User: This minibinder is designed against the cell division protein SepF homolog from Cyanophora paradoxa.

Starting design: DGDSDYIEYDDGDPDELIIYIYFYDEDTGNEIPLVEIRVPRNDPNTVTVTQNPETAGLTPEEVRRRARQ

Target: MTFDYTNSFYNYDQYNNKKFDIVVLKPLKEEEIEYYLMQSLDALRINKAVVFNFEHIDYPLAQRILDSLAGATYALGGDKTCIREKLYFFVPKTVKLQAPNNETPSFF

Predicted complex (target, then binder):
Amino acid sequence: MTFDYTNSFYNYDQYNNKKFDIVVLKPLKEEEIEYYLMQSLDALRINKAVVFNFEHIDYPLAQRILDSLAGATYALGGDKTCIREKLYFFVPKTVKLQAPNNETPSFF
Amino acid sequence: DGDSDYIEYDDGDPDELIIYIYFYDEDTGNEIPLVEIRVPRNDPNTVTVTQNPETAGLTPEEVRRRARQ
Repeated sequence: MTFDYTNSFYNYDQYNNKKFDIVVLKPLKEEEIEYYLMQSLDALRINKAVVFNFEHIDYPLAQRILDSLAGATYALGGDKTCIREKLYFFVPKTVKLQAPNNETPSFF
Repeated sequence: DGDSDYIEYDDGDPDELIIYIYFYDEDTGNEIPLVEIRVPRNDPNTVTVTQNPETAGLTPEEVRRRARQ
């Protein structure tokens, strides 16, 4: 069992010596929340990005978790963006988020 | 519950690493892409996040419903 949904065999990338790591965290029950929040902060401290999915956690608890994680991310110098309701992408201080422009290719 | 979000890496392009985040409905086998993250290999500290306009702002329930069509 792994908590890392990224391809571990692809953590090594010959085109880019600096690997971009993402950890995906999706608690299924409220009792898992503290564990996954700690994992998110640990990941951000070692310059890994986090995708955090709250869809199985109801409001108002989901909002409190989001506020706590967002505040801690900001304190670490990072940033966040919302992908959809209850699905957030958090980045460490070493990563700058940019929005696409008209020249950015997209498969959407 | 058979539904999940997952990440796929595309490292075949020499200019950038592309990371896709999908919603996958295990019941139907359908996938809905949610976001595309582009990481330039010459500047991997700056990433571009492009949200799928069909799913941006939708609730998890609305995304799941769309995946089951």

How does it sit?

Model: All structures and binding outcomes here are computed predictions, not measurements. The binder's fourth strand pairs with a target strand, with Val47 making backbone hydrogen bonds to target Lys96 and Gln98. Binder Ile19, Ile21, Val35, Ile37 and Val39 cover a hydrophobic surface that includes target Phe20, Ile22, Ile83 and Phe89. Binder Asp5 forms a salt bridge with target Arg84, and the target's C-terminal tail lies against the binder's third strand.

User: What does T59R do?

Model: Binder Thr59, in the loop before the helix, rests against target Glu85. Predicted affinity is about unchanged, so the starting design remains the running best. Arginine adds a salt bridge to Glu85, but the attraction may only repay the cost of ordering a long side chain and displacing water.

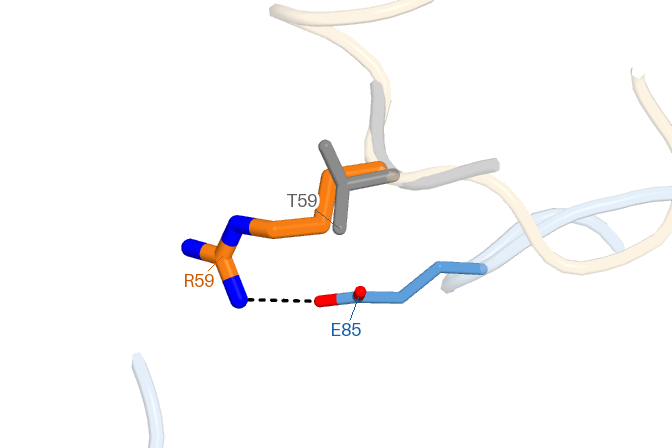
T59R beside target Glu85, with the old side chain gray, the new one orange and target residues blue. Each close-up shows one of several predicted models, with close polar atoms joined by dashes; the discussion ignores those that don't recur across predictions.

User: What about D5Y/Q51L/P53V?

Model: Besides its salt bridge, binder Asp5 hydrogen-bonds to target Asn53. Gln51, on the fourth strand, bonds to the backbone of target Cys82 and touches Ile83, while loop residue Pro53 meets target Phe108. The variant is predicted to impair binding and is dropped. No reliable bound arrangement emerges. Lost polar bonds could be responsible, but the three substitutions cannot be separated.

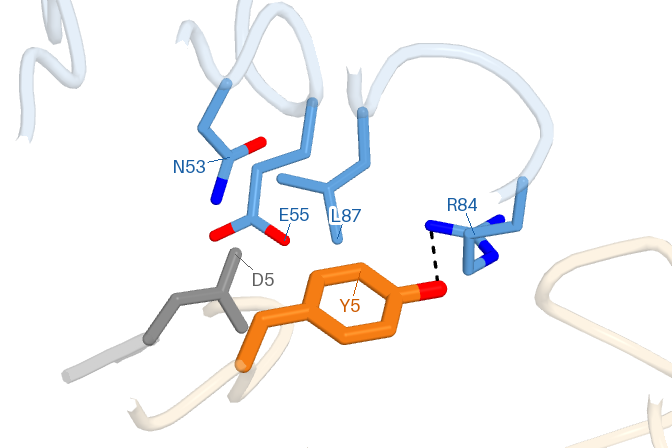
D5Y with target Asn53, Glu55, Arg84 and Leu87.

User: How does V47P fare?

Model: Binder Val47 lies against target Phe20 and Val95 while pairing with Lys96 and Gln98. Predicted affinity falls, and the binder's placement becomes uncertain. Proline has no backbone NH to donate and fits strands poorly, so it probably disrupts the pairing.

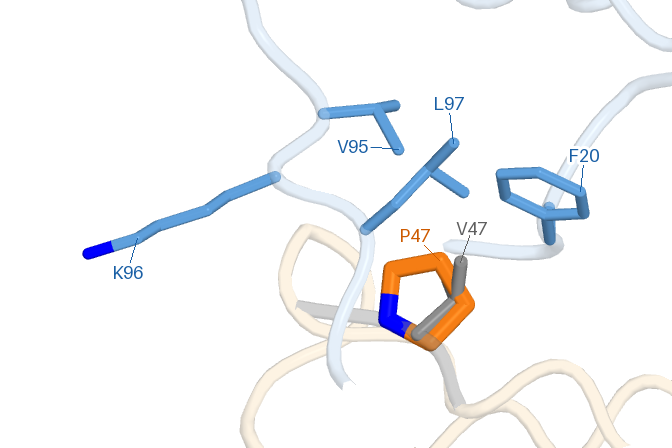
V47P with target Phe20, Val95, Lys96 and Leu97.

User: And N52Y?

Model: Binder Asn52, just past the fourth strand, touches target Phe108. The substitution is predicted to be damaging, though with some doubt. Two aromatic rings could stack in principle, but there is no dependable structure to show this or to explain the result.

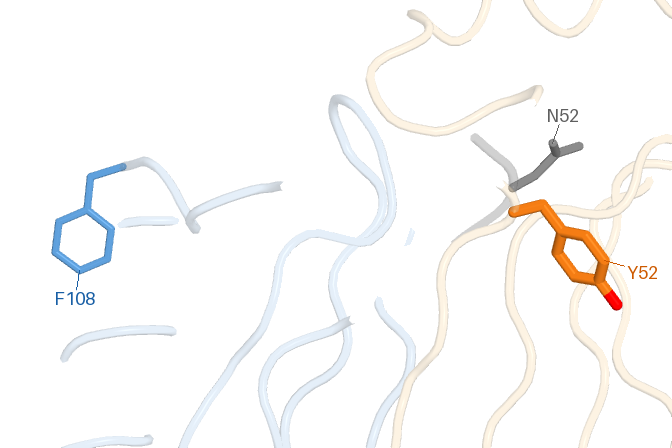
N52Y next to target Phe108.

User: What happens with T48N?

Model: Binder Thr48, within the fourth strand, leans on target Pro100. Asparagine is predicted to destabilize the complex. Its contacts are unresolved, but threonine's beta-branched side chain favors an extended backbone, and asparagine may support the strand less well.

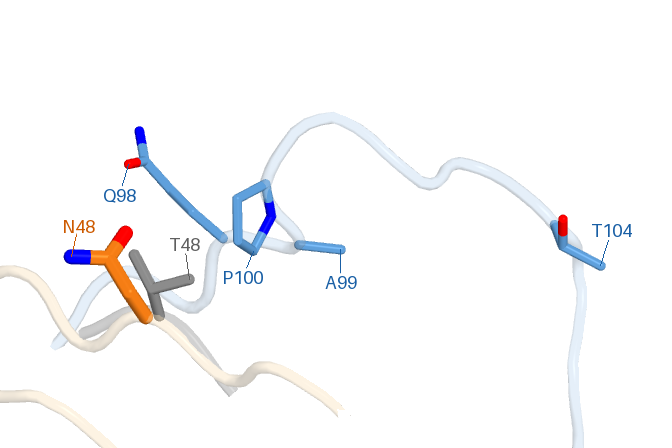
T48N with target Gln98, Ala99, Pro100 and Thr104.

User: What comes of N45L/T50M/V63Q?

Model: Binder loop residue Asn45 touches target Thr94 and shares a backbone hydrogen bond with Lys96. Thr50, on the fourth strand, meets target Pro100, and Val63, in the helix, grazes target Arg84. The combination is predicted to be tolerated, with no clear gain, and is not kept.

Leu45 retains the backbone bond and now meets target Lys18, while Met50 and Gln63 keep their predecessors' partners. The binder shifts, so its N-terminal end reaches target Tyr5 and Lys26 as Asp5 loses its bonds to target Asn53 and Arg84. These changes may offset each other.

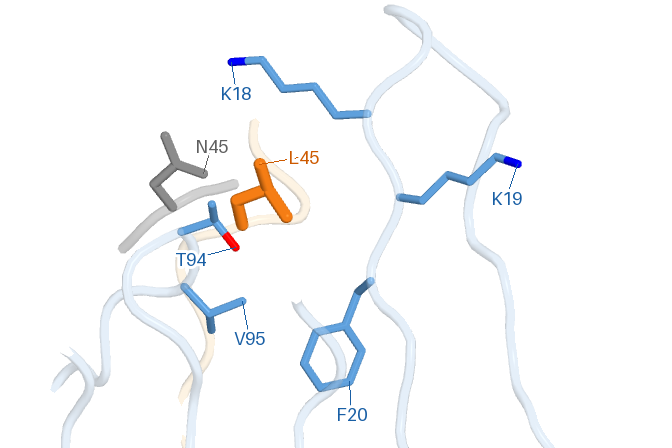
N45L with target Lys18, Phe20, Thr94 and Val95.

User: What does T50L do?

Model: In the running best, Thr50 still sits against target Pro100. Leucine is predicted to impair binding, and the complex cannot be modelled reliably. Losing beta-branching may contribute, although the tolerated variant containing methionine suggests it is not an absolute requirement.

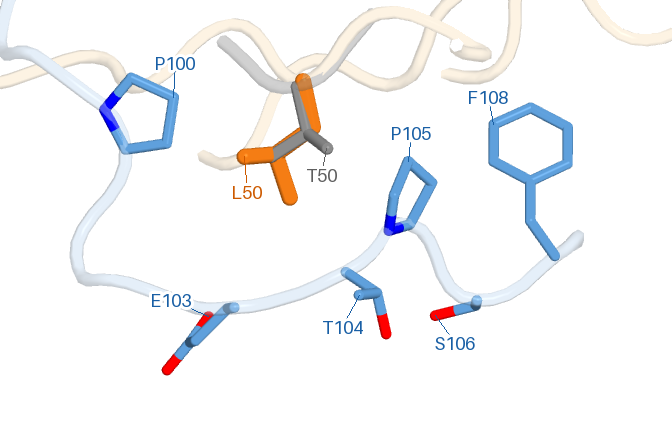
T50L with target Pro100, Glu103, Pro105 and Phe108.

User: How about P33F?

Model: Pro33, on the binder's third strand, contacts target Phe108. With phenylalanine there, predicted affinity falls. No trustworthy contacts are available, but the ring may be too bulky, or proline's rigidity may help shape this part of the binder.

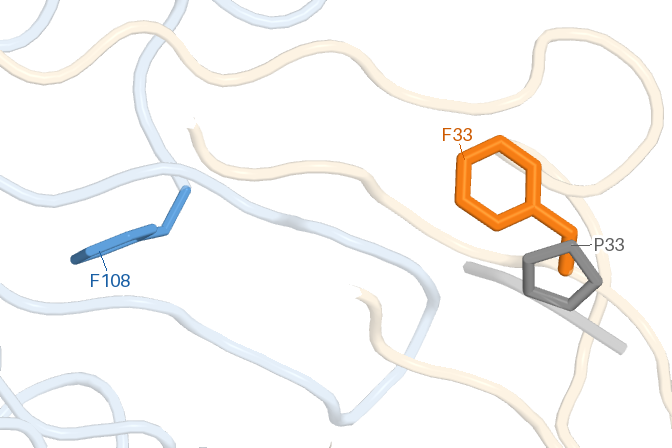
P33F beside target Phe108.

User: And D5M?

Model: Asp5, on the binder's first strand, bonds to target Asn53 and Arg84, but also lies near the like charge of target Glu55. Methionine is predicted to be damaging, and leaves the binding geometry uncertain. The hydrogen bond and salt bridge plausibly outweigh the repulsion, which also fits the variant containing D5Y.

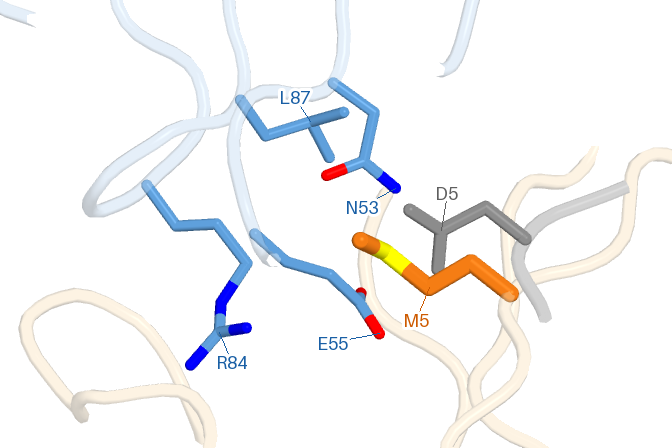
D5M with target Asn53, Glu55, Arg84 and Leu87.

User: What is the effect of E36Y?

Model: Binder Glu36, on the third strand, lies along target Ser106, Phe107 and Phe108. Predicted affinity stays about level, and the starting design remains the running best. The tyrosine cannot be placed with confidence, so contacts do not explain this tolerance.

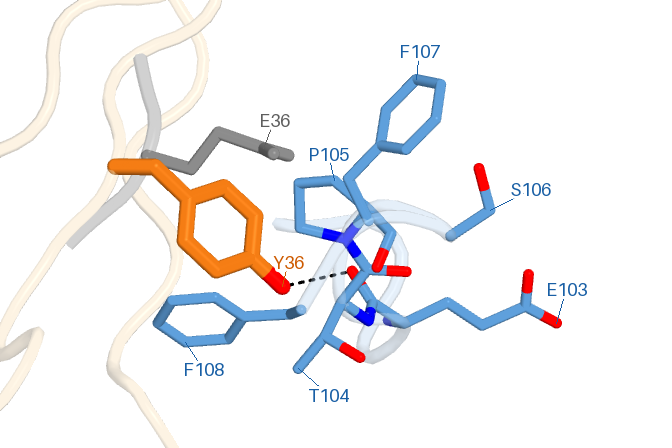
E36Y alongside target residues Glu103 to Phe108.

User: What about V49I/T50I/P60Q?

Model: On the binder's fourth strand, Val49 touches target Thr81 and Phe89, and Thr50 touches target Pro100. Pro60, at the start of the helix, meets target Glu55, Arg84 and Glu85. This variant is predicted to improve binding and becomes the running best.

Ile49 keeps its partners and adds a backbone hydrogen bond with target Gln98. Ile50 reaches target Pro105 and Phe108 as well as Pro100, while Gln60 lets go of target Glu85. Elsewhere, binder Asp5 and Leu34 gain contacts with target Leu87 and Ile83, respectively, and binder Arg64 loses its salt bridge to Glu55. The isoleucines may extend strand pairing and bury more surface while staying beta-branched, but no single substitution can take the credit.

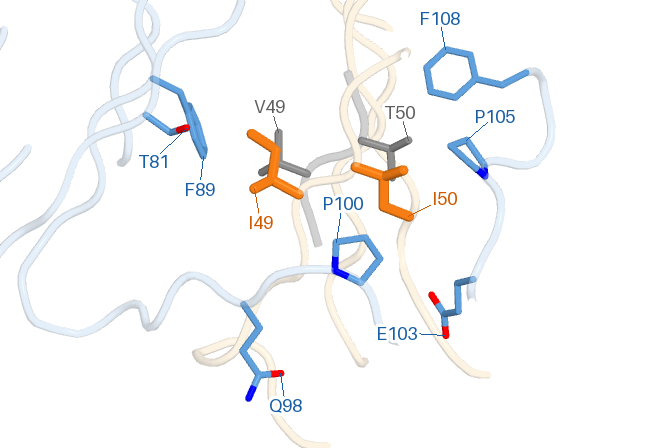
V49I/T50I with target Thr81, Phe89, Gln98, Pro100, Pro105 and Phe108.

User: How does D1Q/V47I/T55M compare?

Model: Binder Asp1 only brushes target His56, and loop residue Thr55 has no lasting contact. Val47 sits in the paired strand against target Phe20 and Val95. Predicted affinity falls sharply, and the variant is discarded. No reliable placement emerges. Isoleucine might overfill the space that valine occupies, though the other substitutions could also contribute.

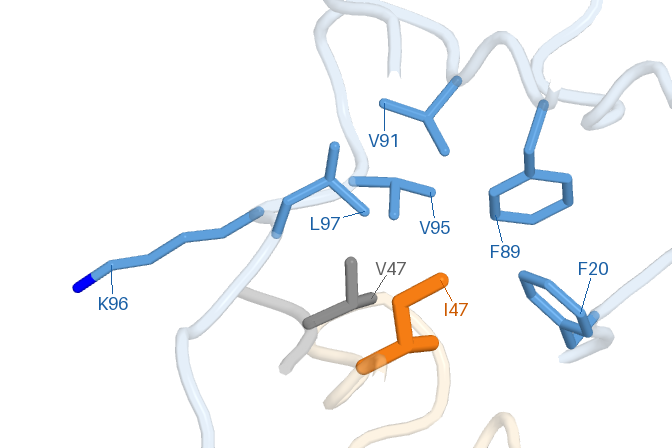
V47I with target Phe20, Phe89, Val91, Val95 and Leu97.

User: And Y24D/Q51L/Q60L?

Model: Tyr24, on the binder's second strand, has no consistent target partner. Gln51 bonds to the backbone of target Cys82, and Gln60 rests on target Glu55 and Arg84. The prediction is that this probably destabilizes the complex, so it is not kept.

Asp24 also lacks a steady partner, Leu60 keeps both of glutamine's, and Leu51 merely skims target Cys82, Ile83 and Phe108. Leucine's side chain cannot make the Cys82 hydrogen bond, a plausible cost in both variants containing Q51L. Aspartate could also weaken the binder's own sheet.

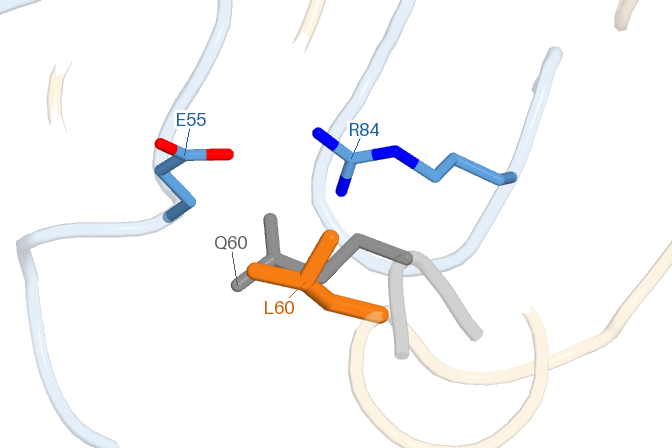
Q60L with target Glu55 and Arg84.

User: What does Q60L do alone?

Model: Binder Gln60 again starts against target Glu55 and Arg84. Leucine is predicted to be advantageous and joins the running best. It lies against target Arg84 and Glu85, and its backbone hydrogen-bonds to Glu85. Binder Leu34 also gains contact with Arg84. Leucine may suit the hydrocarbon stems of these charged side chains. The previous variant's probable setback therefore seems to come from Y24D, Q51L or both.

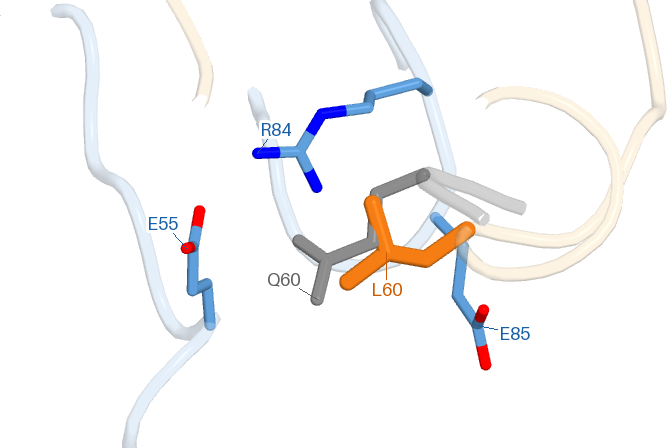
Q60L with target Glu55, Arg84 and Glu85.

User: How does L17Q fare?

Model: Leu17, on the binder's second strand, touches target Tyr12. Predicted affinity hardly moves, so leucine stays. Glutamine hydrogen-bonds to the backbone of target Phe20, and binder Asp1 gains bonds to target Lys26 and His56. Meanwhile, binder Glu36 and Arg38 lose contacts with the target's tail, which may cancel any benefit.

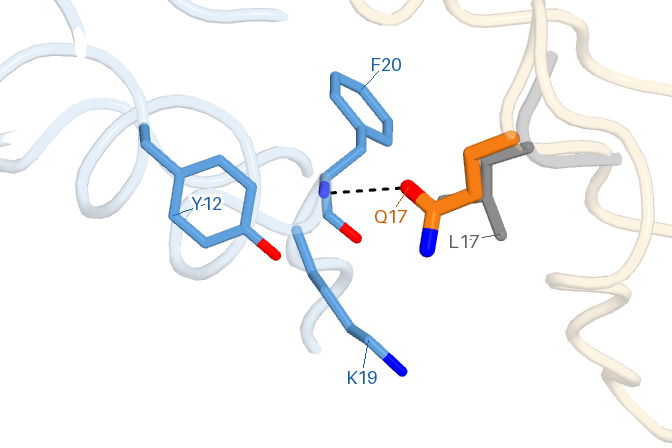
L17Q with target Tyr12, Lys19 and Phe20.

User: What about Q51H?

Model: Binder Gln51 hydrogen-bonds to the backbone of target Cys82. Histidine is predicted to stabilize the complex and is carried forward. It makes the same bond, so the contacts do not explain the gain. Its less flexible side chain might be cheaper to hold in place.

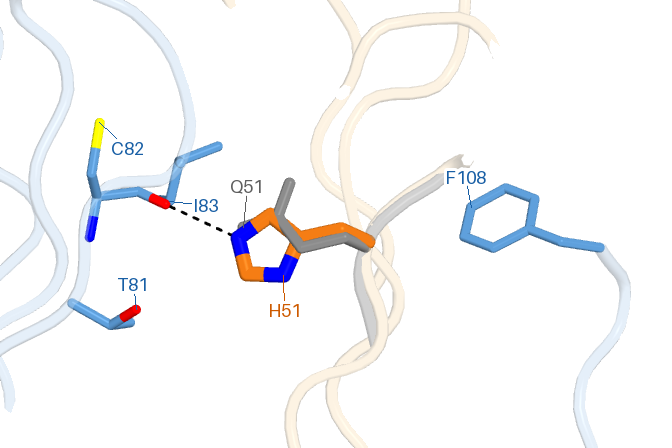
Q51H with target Thr81, Cys82, Ile83 and Phe108.

User: Which design is best overall, and what does this target want?

Model: The best design carries V49I/T50I/Q51H/P60L relative to the start. Its predicted affinity is far higher, and its interface is modelled with confidence.

Final design: DGDSDYIEYDDGDPDELIIYIYFYDEDTGNEIPLVEIRVPRNDPNTVTIIHNPETAGLTLEEVRRRARQ

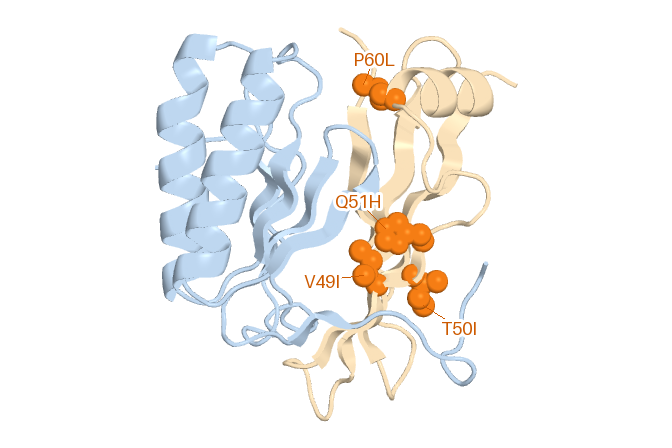
The whole final complex, with the target pale blue, the binder pale orange and side chains that differ from the start as orange spheres.

The predictions favor a binder that pairs its backbone with target Lys96 and Gln98, here through positions 45, 47 and 49. Beta-branched residues suit this strand: Val47 against target Phe20 and Val95, Thr48 against target Pro100, and Ile49 against target Thr81 and Leu97. Binder Ile49 and Ile50 are supported only as part of a combination, and Ile50 has no steady contact in the final complex. Aliphatic side chains at binder positions 19, 21, 34, 35, 37 and 39 cover target Phe20, Ile22, Ile83 and Phe89.

Around that core, the predictions favor aspartate at binder position 5 for target Asn53 and Arg84, histidine at 51 to hydrogen-bond with target Cys82, and leucine at 60 against target Arg84 and Glu85. They disfavor proline at 47, asparagine at 48, leucine at 50, phenylalanine at 33, methionine at 5 and probably tyrosine at 52. Isoleucine at 47 and leucine at 51 are suspect, though seen only in combinations. Extra polar contacts from positions 17 and 59 bring no predicted gain, so the priorities appear to be intact strand pairing, hydrophobic side chains that fit, and the polar bonds at positions 5 and 51.